Engineer: The target is prefoldin subunit 2 from Fungi incertae sedis: MSQNDIVKEFNAYKQELQGLASKAGELEMEIEEHKLVIDTIKPMEPERTCFRLINGVLVERTVKEVLPALEANLEGISKIISVIMEQYKKKETEFIEFQKKNKIRDGQINQS

The starting binder is a nanobody, numbered sequentially along its chain: EVQLVESGGGLVQAGGSLRLSCVASGITLRNSILAWYRQPPGNERDWVATIEDDAIAYADSVKGRFTVSRDNAKNTLYLQMNSLEPEDTATYYCWDTSHEIWGQGTLVTVSS

Structure prediction before any mutation:
């Protein structure tokens, strides 16, 4: 493997790891937002109106409809985060092995 | 009108396969977090799988047997169900987390 090929692959690993971490962070923010809304509306009456902003349009819902939806979203998003973290760990292990195989020290390759 | 419409359900023998479709109209599924849920007769709605971009999470009970996919050009979410068991008998619903909307459901019956 040429030196150019090594640098290219090194940067590809780094970019993929950064992308996975960024995606996990975005989803964690979604979870926190959902939790905030749940905490706000849970004490309200079930038939009380909750307006939801969906695709730029305000949609009329009730607390009774919104609470289960937000809880379903939390369940699914949490599972996706777990998958992303597994992918991150797997790719990180591959990156470490790549660095050992090519005798690279942490942070010693510059990218263009 | 904003709708999700599931189809592809039916009667199948244990060990068989079915492919479910969820077609969206009035909204786009691109960039949405999408999920499949199922409601067995007389029971509550259970999570089956969630997809976000390339990340897919499955319930333990369906891992290795079910596969989720999305065709953005057709605005359609799919659930490929293999090695079906009688315990998979349920009405299957698609859920769009981003637009907070359910489909009407499609019934899957797995006979022994």
């Amino acid at each position: 493997m040429s030196q150019n090929d090594i640098v290219k692959e090194f940067n590809a690993y780094k970019q993929e790891l950064q992308g996975l971490a960024s995606k996990a962070g975005e989803l964690e923010m979604e979870i926190e937002e959902h939790k905030l809304v749940i905490d706000t509306i849970k004490p309200m009456e079930p038939e009380r109106t909750c307006f939801r902003l969906i695709n730029g349009v305000l949609v009329e819902r009730t607390v009774k409809e919104v609470l289960p939806a937000l809880e379903a979203n939390l369940e699914g998003i949490s599972k996706i985060i777990s998958v992303i973290m597994e992918q991150y760990k797997k790719k990180e292990t591959e990156f470490i092995e790549f660095q050992k195989k090519n005798k690279i020290r942490d942070g010693q390759i510059n990218q263009s | 009108e904003v709708q999700l419409v599931e189809s592809g359900g039916g009667l199948v023998q244990a060990g068989g396969s079915l492919r479910l479709s969820c077609v969206a109209s009035g909204i786009t599924l691109r960039n949405s977090i999408l999920a499949w849920y199922r409601q067995p007769p007389g029971n509550e709605r259970d999570w089956v799988a969630t997809i976000e971009d390339d990340a897919i999470a499955y319930a333990d009970s369906v891992k290795g047997r079910f596969t989720v996919s999305r065709d953005n050009a057709k605005n359609t979410l799919y659930l490929q169900m293999n090695s079906l068991e009688p315990e998979d008998t349920a009405t299957y619903y698609c859920w769009d987390t981003s637009h907070e909307i359910w489909g009407q459901g499609t019934l899957v019956t797995v006979s022994s």

Analyst: All structures and binding effects here are computational predictions, with no experimental measurements behind them.

Engineer: Does the I33V mutant gain or lose affinity for the target?

Analyst: It loses predicted affinity. The binder's Ile33, in CDR1, rests against target Ile77, while the shorter valine keeps no lasting contact. That loss alone may not explain the drop.

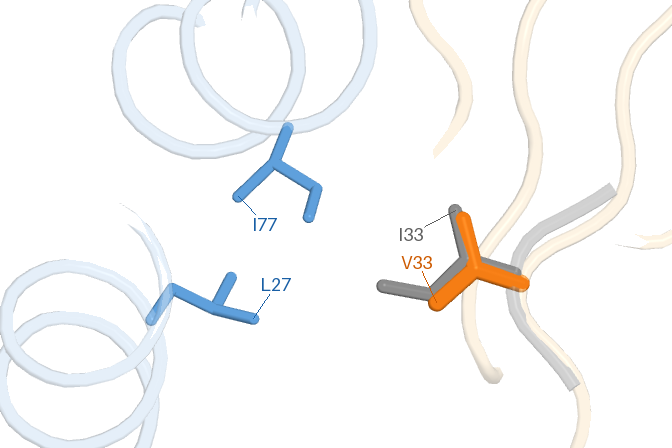
I33V near target Leu27 and Ile77, with the old side chain gray, the new one orange and target residues blue. In every panel, a dashed line is a polar contact in that particular model; the text goes by what most predictions agree on, which may be fewer bonds.

Engineer: If the E100W mutant were built, would it beat the baseline?

Analyst: Probably not; it is predicted to fall short. Glu100, in the binder's CDR3, forms a salt bridge with target Arg52 and touches Ile54. Tryptophan reaches target Val37, Arg52, Val66 and Leu70, but the wider contact apparently cannot replace the charge pair.

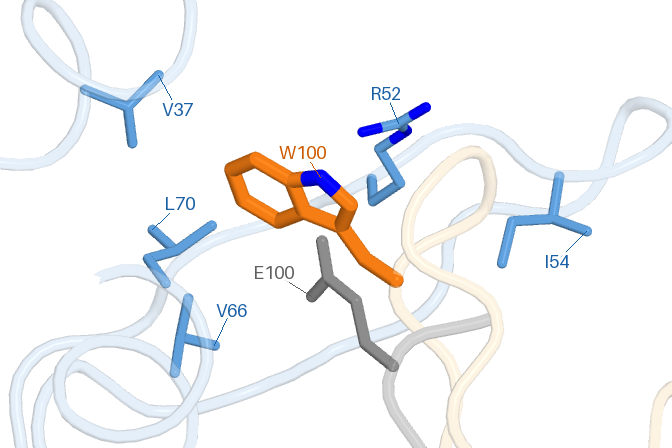
E100W with target Val37, Arg52, Ile54, Val66 and Leu70.

Engineer: What would you expect from W95M?

Analyst: Expect weaker binding. The binder's Trp95, in CDR3, lies against target Ala69 and Asn73 and hydrogen-bonds to the latter. Methionine keeps only Ala69. It lacks both the broad ring and its NH donor, which likely accounts for the loss.

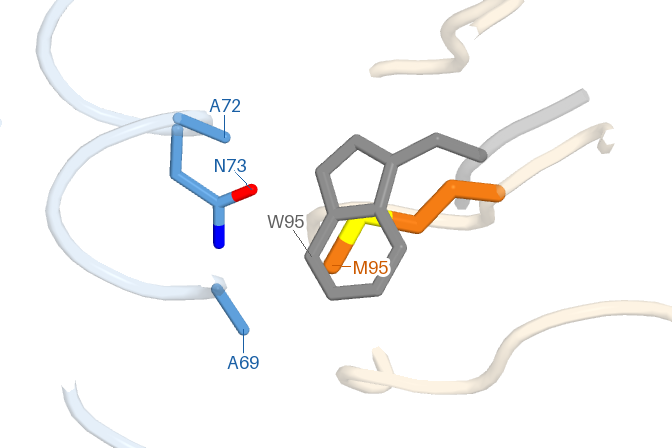
W95M with target Ala69, Ala72 and Asn73.

Engineer: Is binding impaired by I33H/T50D/I51V?

Analyst: Yes, severely, in the prediction. The model cannot place this mutant reliably, so its contacts are unknown. In the baseline, binder Ile33 meets target Ile77, while in CDR2 Thr50 sits against target Gly76 and Ile80, and Ile51 grazes Ile80. A charge at position 50 could be costly on that nonpolar surface, but no edit is isolated.

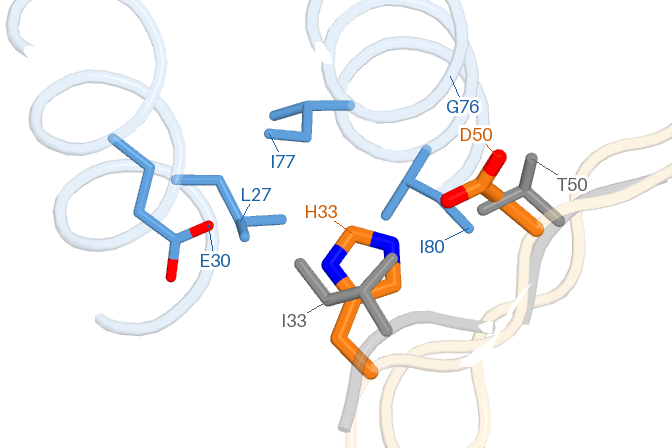
T50D and I33H with target Leu27, Glu30, Gly76, Ile77 and Ile80.

Engineer: Is complex formation favoured or disfavoured by A55F?

Analyst: Favoured, the model predicts, and this mutant becomes the baseline. Ala55, in the binder's CDR2, reaches only target Ile80. Phenylalanine spreads across Leu20, Ile80, Ile84 and Gln87 on the target's helices, probably burying a largely hydrophobic patch that alanine leaves open.

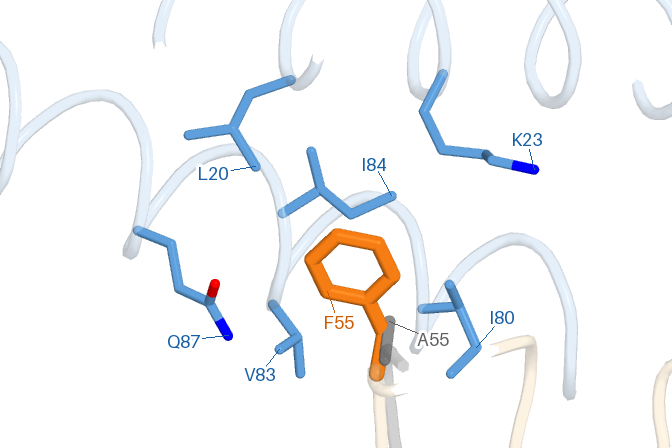
A55F with target Leu20, Lys23, Ile80, Val83, Ile84 and Gln87.

Engineer: Tell me whether I33T gains or loses affinity.

Analyst: Neither; predicted affinity is about the same, and the baseline keeps Ile33. Threonine gives up target Ile77, while binder Glu52 picks up target Leu27. Valine loses the same Ile77 contact and fares worse, though on the earlier baseline, so that contact doesn't explain the difference.

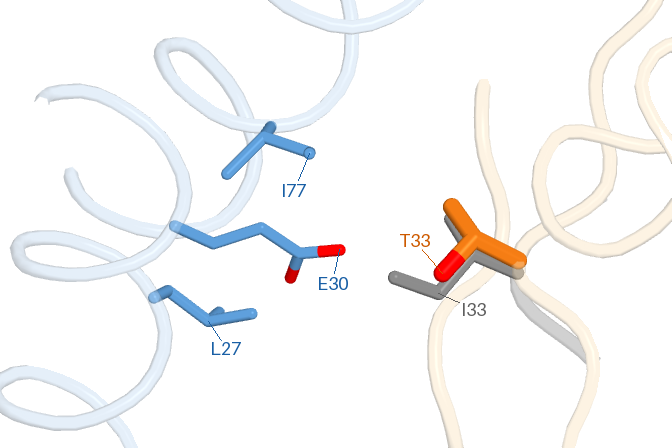
I33T with target Leu27, Glu30 and Ile77.

Engineer: Would an I33K/S98W/H99I mutant beat the baseline?

Analyst: Probably not; it is predicted to bind less well. Binder Lys33 trades target Ile77 for a salt bridge with Glu30. In CDR3, Trp98 finds no stable partner where serine brushed target Ile54, and Ile99 touches Ile54 but lacks histidine's hydrogen bond to target Asn55. Binder Thr97 also loses its bond to target Asn73, though binder Glu100 gains one. The blame can't be assigned to one edit.

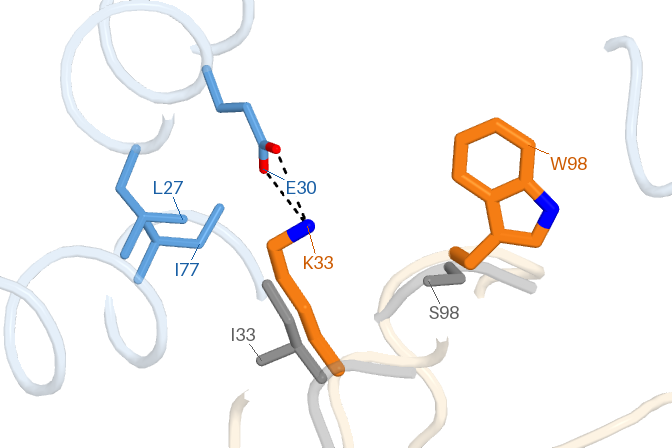
I33K and S98W with target Leu27, Glu30 and Ile77.

Engineer: What would you expect if F55R were applied?

Analyst: Expect much weaker binding. Arginine still lies along target Ile80, Ile84 and Gln87, adds Val83 and hydrogen-bonds to Gln87, but it loses Leu20. The salt bridge from binder Asp53 to target Lys23 goes too, as does binder Ile33's contact with target Ile77. A positive charge seems ill suited to a greasy patch beside a lysine.

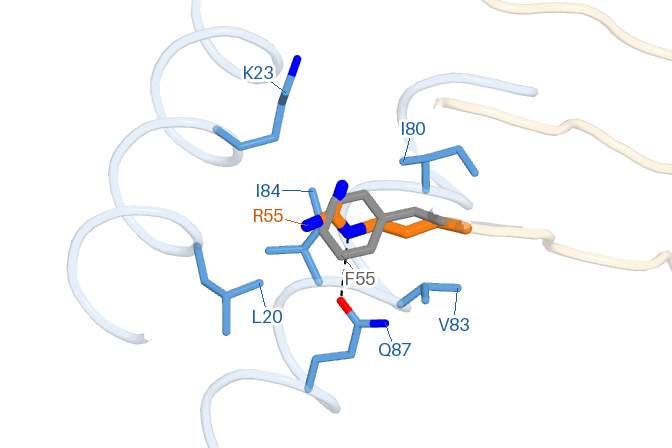
F55R with target Leu20, Lys23, Ile80, Val83, Ile84 and Gln87.

Engineer: Does T50V/D53S/F55G impair binding?

Analyst: Yes, predicted binding is badly impaired, and no trustworthy arrangement of the complex emerges. The edits remove the binder's Thr50 hydroxyl near target Gly76 and Ile80, the Asp53 charge that pairs with target Lys23, and the Phe55 ring. Stripping so much from CDR2 plausibly unseats it, though each edit's share is unknown.

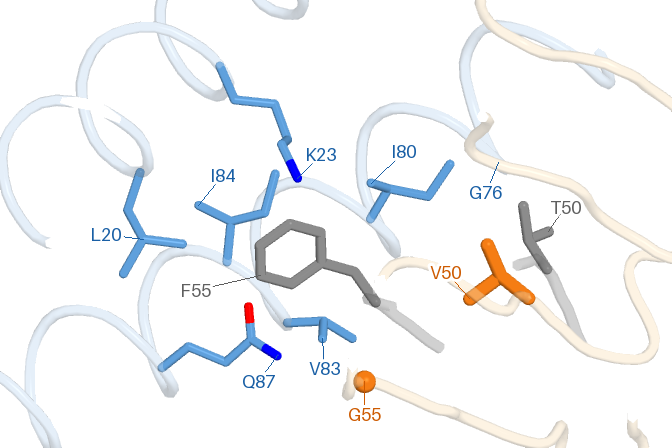
F55G and T50V with target Leu20, Lys23, Gly76, Ile80, Val83, Ile84 and Gln87.

Engineer: Does E52Y/D53E/T97N favour or disfavour the complex?

Analyst: It favours it in the prediction, and all three edits enter the baseline. Binder Tyr52 gives up glutamate's salt bridge with target Lys23, but still lies against Lys23 and Ile80 and also covers Leu27. Binder Glu53 preserves aspartate's pairing with Lys23. In CDR3, Thr97 already hydrogen-bonds to target Asn73, and Asn97 extends this into a network involving both residues' backbones. Better packing and hydrogen bonding may both help, but the edits arrive together.

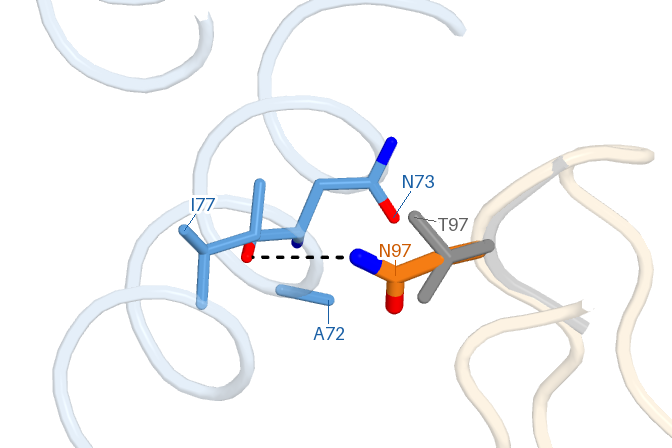
T97N with target Ala72, Asn73 and Ile77.

Engineer: Does N97L gain or lose affinity?

Analyst: It loses affinity in the model. Leucine touches target Asn73 and Ile77, but the hydrogen bonds that binder Asn97 makes with Asn73 disappear, and binder Trp95 loses target Ala72. Added nonpolar contact seems a poor exchange for that network.

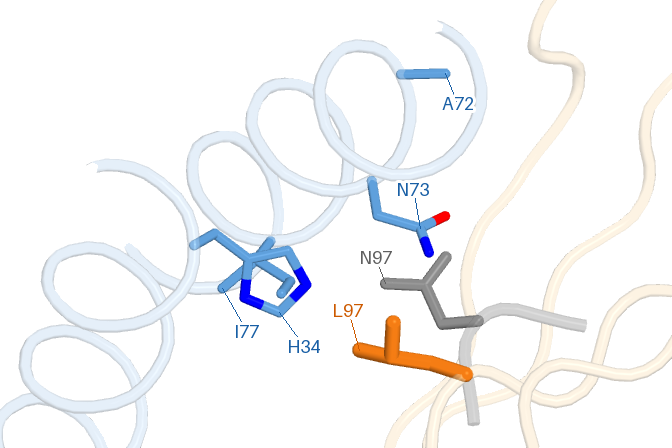
N97L with target His34, Ala72, Asn73 and Ile77.

Engineer: Assuming T50L/E53S/H99Y were built, would it outdo the baseline?

Analyst: Probably not; it is predicted to fall far short. Binder Leu50 meets the same target Gly76 and Ile80 as threonine, while Ser53 abandons the salt bridge with target Lys23. Binder Tyr99 keeps target Ile54 but swaps the Asn55 hydrogen bond for a backbone bond with Arg61. Binder Ala57 also leaves target Lys79, and binder Asn97 loses its bond to target Asn73's backbone. The missing salt bridge is only one suspect.

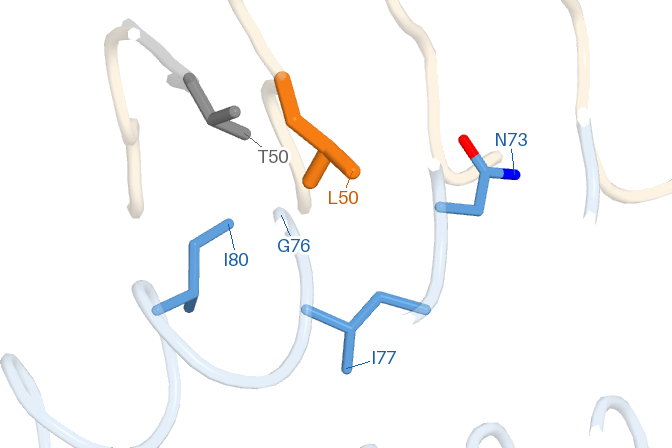
T50L with target Asn73, Gly76, Ile77 and Ile80.

Engineer: What should I expect from E53R?

Analyst: Weaker binding, likely. The binder's Glu53 pairs with target Lys23, whereas arginine carries the same charge as that lysine and settles on no partner. This lone edit supports an acidic residue here.

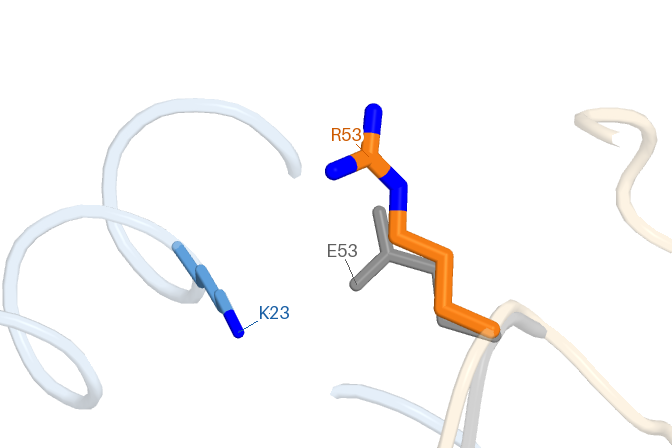
E53R with target Lys23.

Engineer: Is binding impaired by E100K?

Analyst: Yes, greatly, according to the prediction. Binder Lys100 leaves target Arg52 and Ile54 and pairs with Glu30 instead, and the binder shifts on the target. Despite some new contacts, its framework Tyr37 loses a hydrogen bond to target Glu75, and its Trp95 loses target Ala69 and Ala72. The original salt bridge probably helps hold the binder in position.

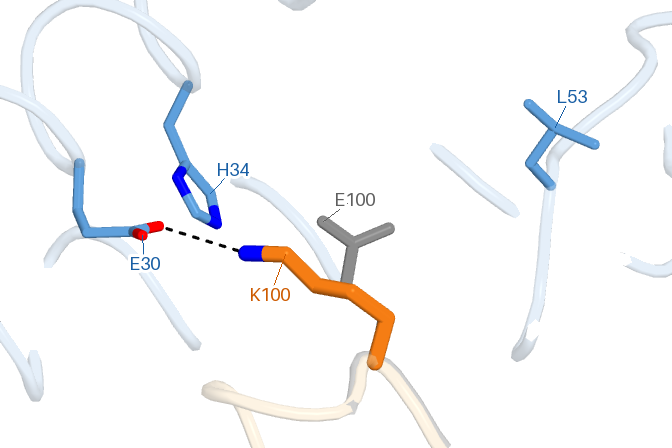
E100K with target Glu30, His34 and Leu53, the old binder overlaid on the new pose.

Engineer: Is complex formation favoured or disfavoured by I56V/A57Q/E100Q?

Analyst: Strongly disfavoured, the model says. In the binder's CDR2, position 56 stays marginal, and Gln57 adds target Val83 to alanine's Lys79 contact. Binder Gln100 reduces the salt bridge with target Arg52 to a hydrogen bond and loses Ile54. The binder's Tyr37 and Trp47 both let go of target Glu75, and its Thr50 leaves Gly76. This fits a need for negative charge at position 100 without isolating it.

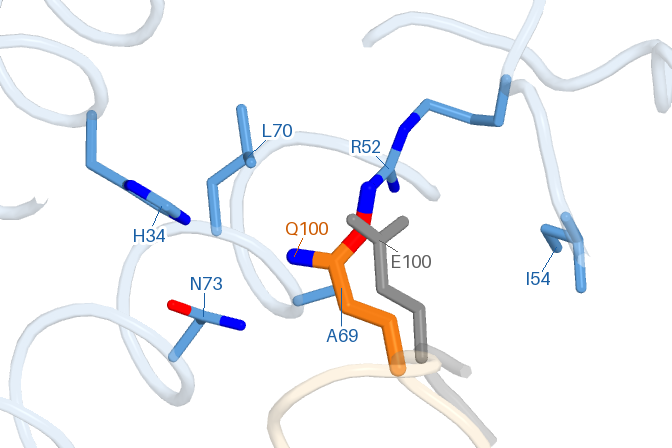
E100Q with target His34, Arg52, Ile54, Ala69, Leu70 and Asn73.

Engineer: Tell me whether N97D gains or loses affinity.

Analyst: It loses a great deal of predicted affinity. Binder Asp97 hydrogen-bonds to target His34 and Asn73, but the backbone bonds of the Asn73 network are gone, and its charge sits near target Glu30. Binder Tyr37 also loses target Glu75. Aspartate has nearly asparagine's shape, so repulsion and the missing amide donor are the likely causes.

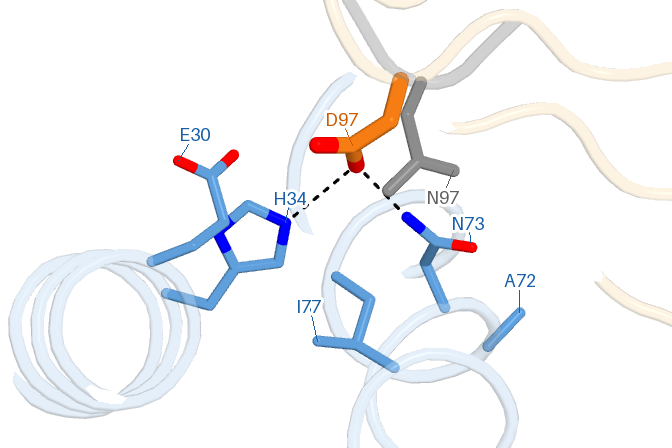
N97D with target Glu30, His34, Ala72, Asn73 and Ile77.

Engineer: Would Y52A/A57G/S98N beat the baseline?

Analyst: Most likely not; it trails far behind in the prediction. Binder Ala52 loses tyrosine's contacts with target Lys23 and Leu27 and only skims Ile80. Binder Gly57 gives up target Lys79, while Asn98, like serine, hardly reaches target Ile54. Thinner CDR2 packing is a reasonable explanation, though neither truncation is tested alone.

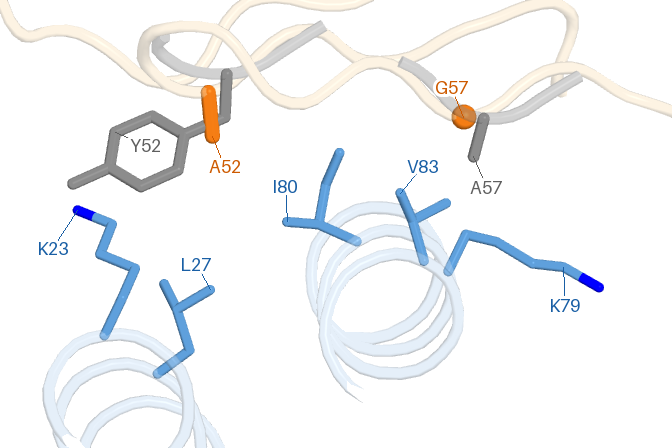
Y52A and A57G with target Lys23, Leu27, Lys79, Ile80 and Val83.

Engineer: What would you expect from Y52K/F55D/N97Q?

Analyst: Expect far weaker binding. Binder Lys52 keeps only target Leu27. Binder Asp55 retains target Ile80 and Ile84 but loses Leu20, Val83 and Gln87; it pairs with Lys23, while binder Glu53 loses that salt bridge. Binder Gln97 touches target Asn73 and Ile77 without asparagine's hydrogen bonds. Both the aromatic cover and the polar network suffer, and either could matter.

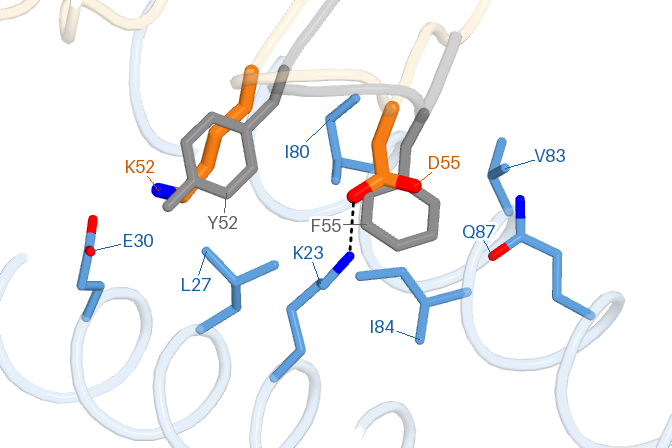
F55D and Y52K with target Lys23, Leu27, Glu30, Ile80, Val83, Ile84 and Gln87.

Engineer: Does I56L/N97E/E100Y impair binding?

Analyst: Yes, the predicted loss is large. Binder Leu56 stays as peripheral as isoleucine. Binder Glu97 hydrogen-bonds to target His34 and Asn73 but lacks the backbone bonds and brings a negative charge near Glu30. Binder Tyr100 leans on target Arg52 and Leu70 with no salt bridge. These changes echo N97D and E100W, so both may contribute.

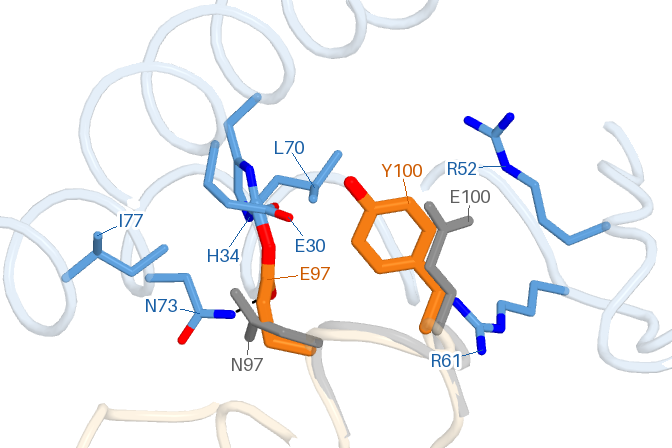
E100Y and N97E with target Glu30, His34, Arg52, Arg61, Leu70, Asn73 and Ile77, the old binder overlaid on the new pose.

Engineer: Which design is best overall?

Analyst: The one carrying E52Y/D53E/A55F/T97N. It is predicted to bind far better than the start, with a confidently modelled interface: EVQLVESGGGLVQAGGSLRLSCVASGITLRNSILAWYRQPPGNERDWVATIYEDFIAYADSVKGRFTVSRDNAKNTLYLQMNSLEPEDTATYYCWDNSHEIWGQGTLVTVSS

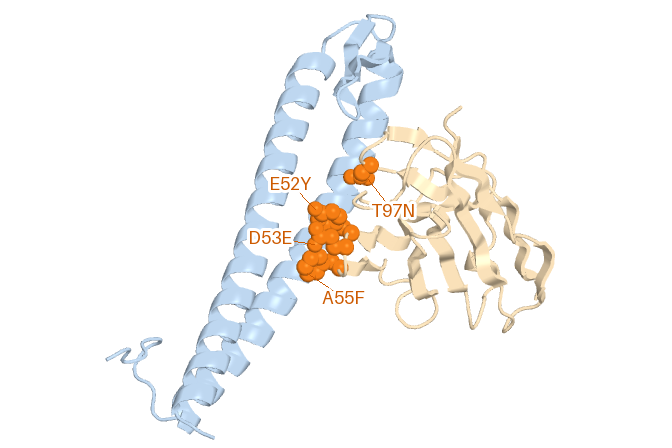
The whole final complex, with the target pale blue, the binder pale orange and side chains that differ from the start as orange spheres.

Engineer: What does this target want from a binder?

Analyst: The predictions favor aromatic cover from CDR2. Binder Phe55, over target Leu20, Ile80, Val83 and Ile84, is the clearest single gain. Tyr52 covers target Lys23, Leu27 and Ile80, though its benefit is never isolated. They also favor acids at binder positions 53 and 100, facing target Lys23 and Arg52, and Trp95 with the neutral amide of Asn97 to hydrogen-bond target Asn73.

Supporting contacts come from binder Tyr37 and Trp47 around target Glu75, Thr50 against target Gly76 and Ile80, Ala57 against target Lys79, and His99 at target Ile54 and Asn55. Binder position 33 tolerates threonine, but no replacement improves on isoleucine.

The predictions argue against charged or tiny side chains at binder position 55, positive charges at 53 or 100, and an acid at 97, near target Glu30. They also discourage trading the salt bridge at 100 or the hydrogen bonds at 97 for extra nonpolar contact.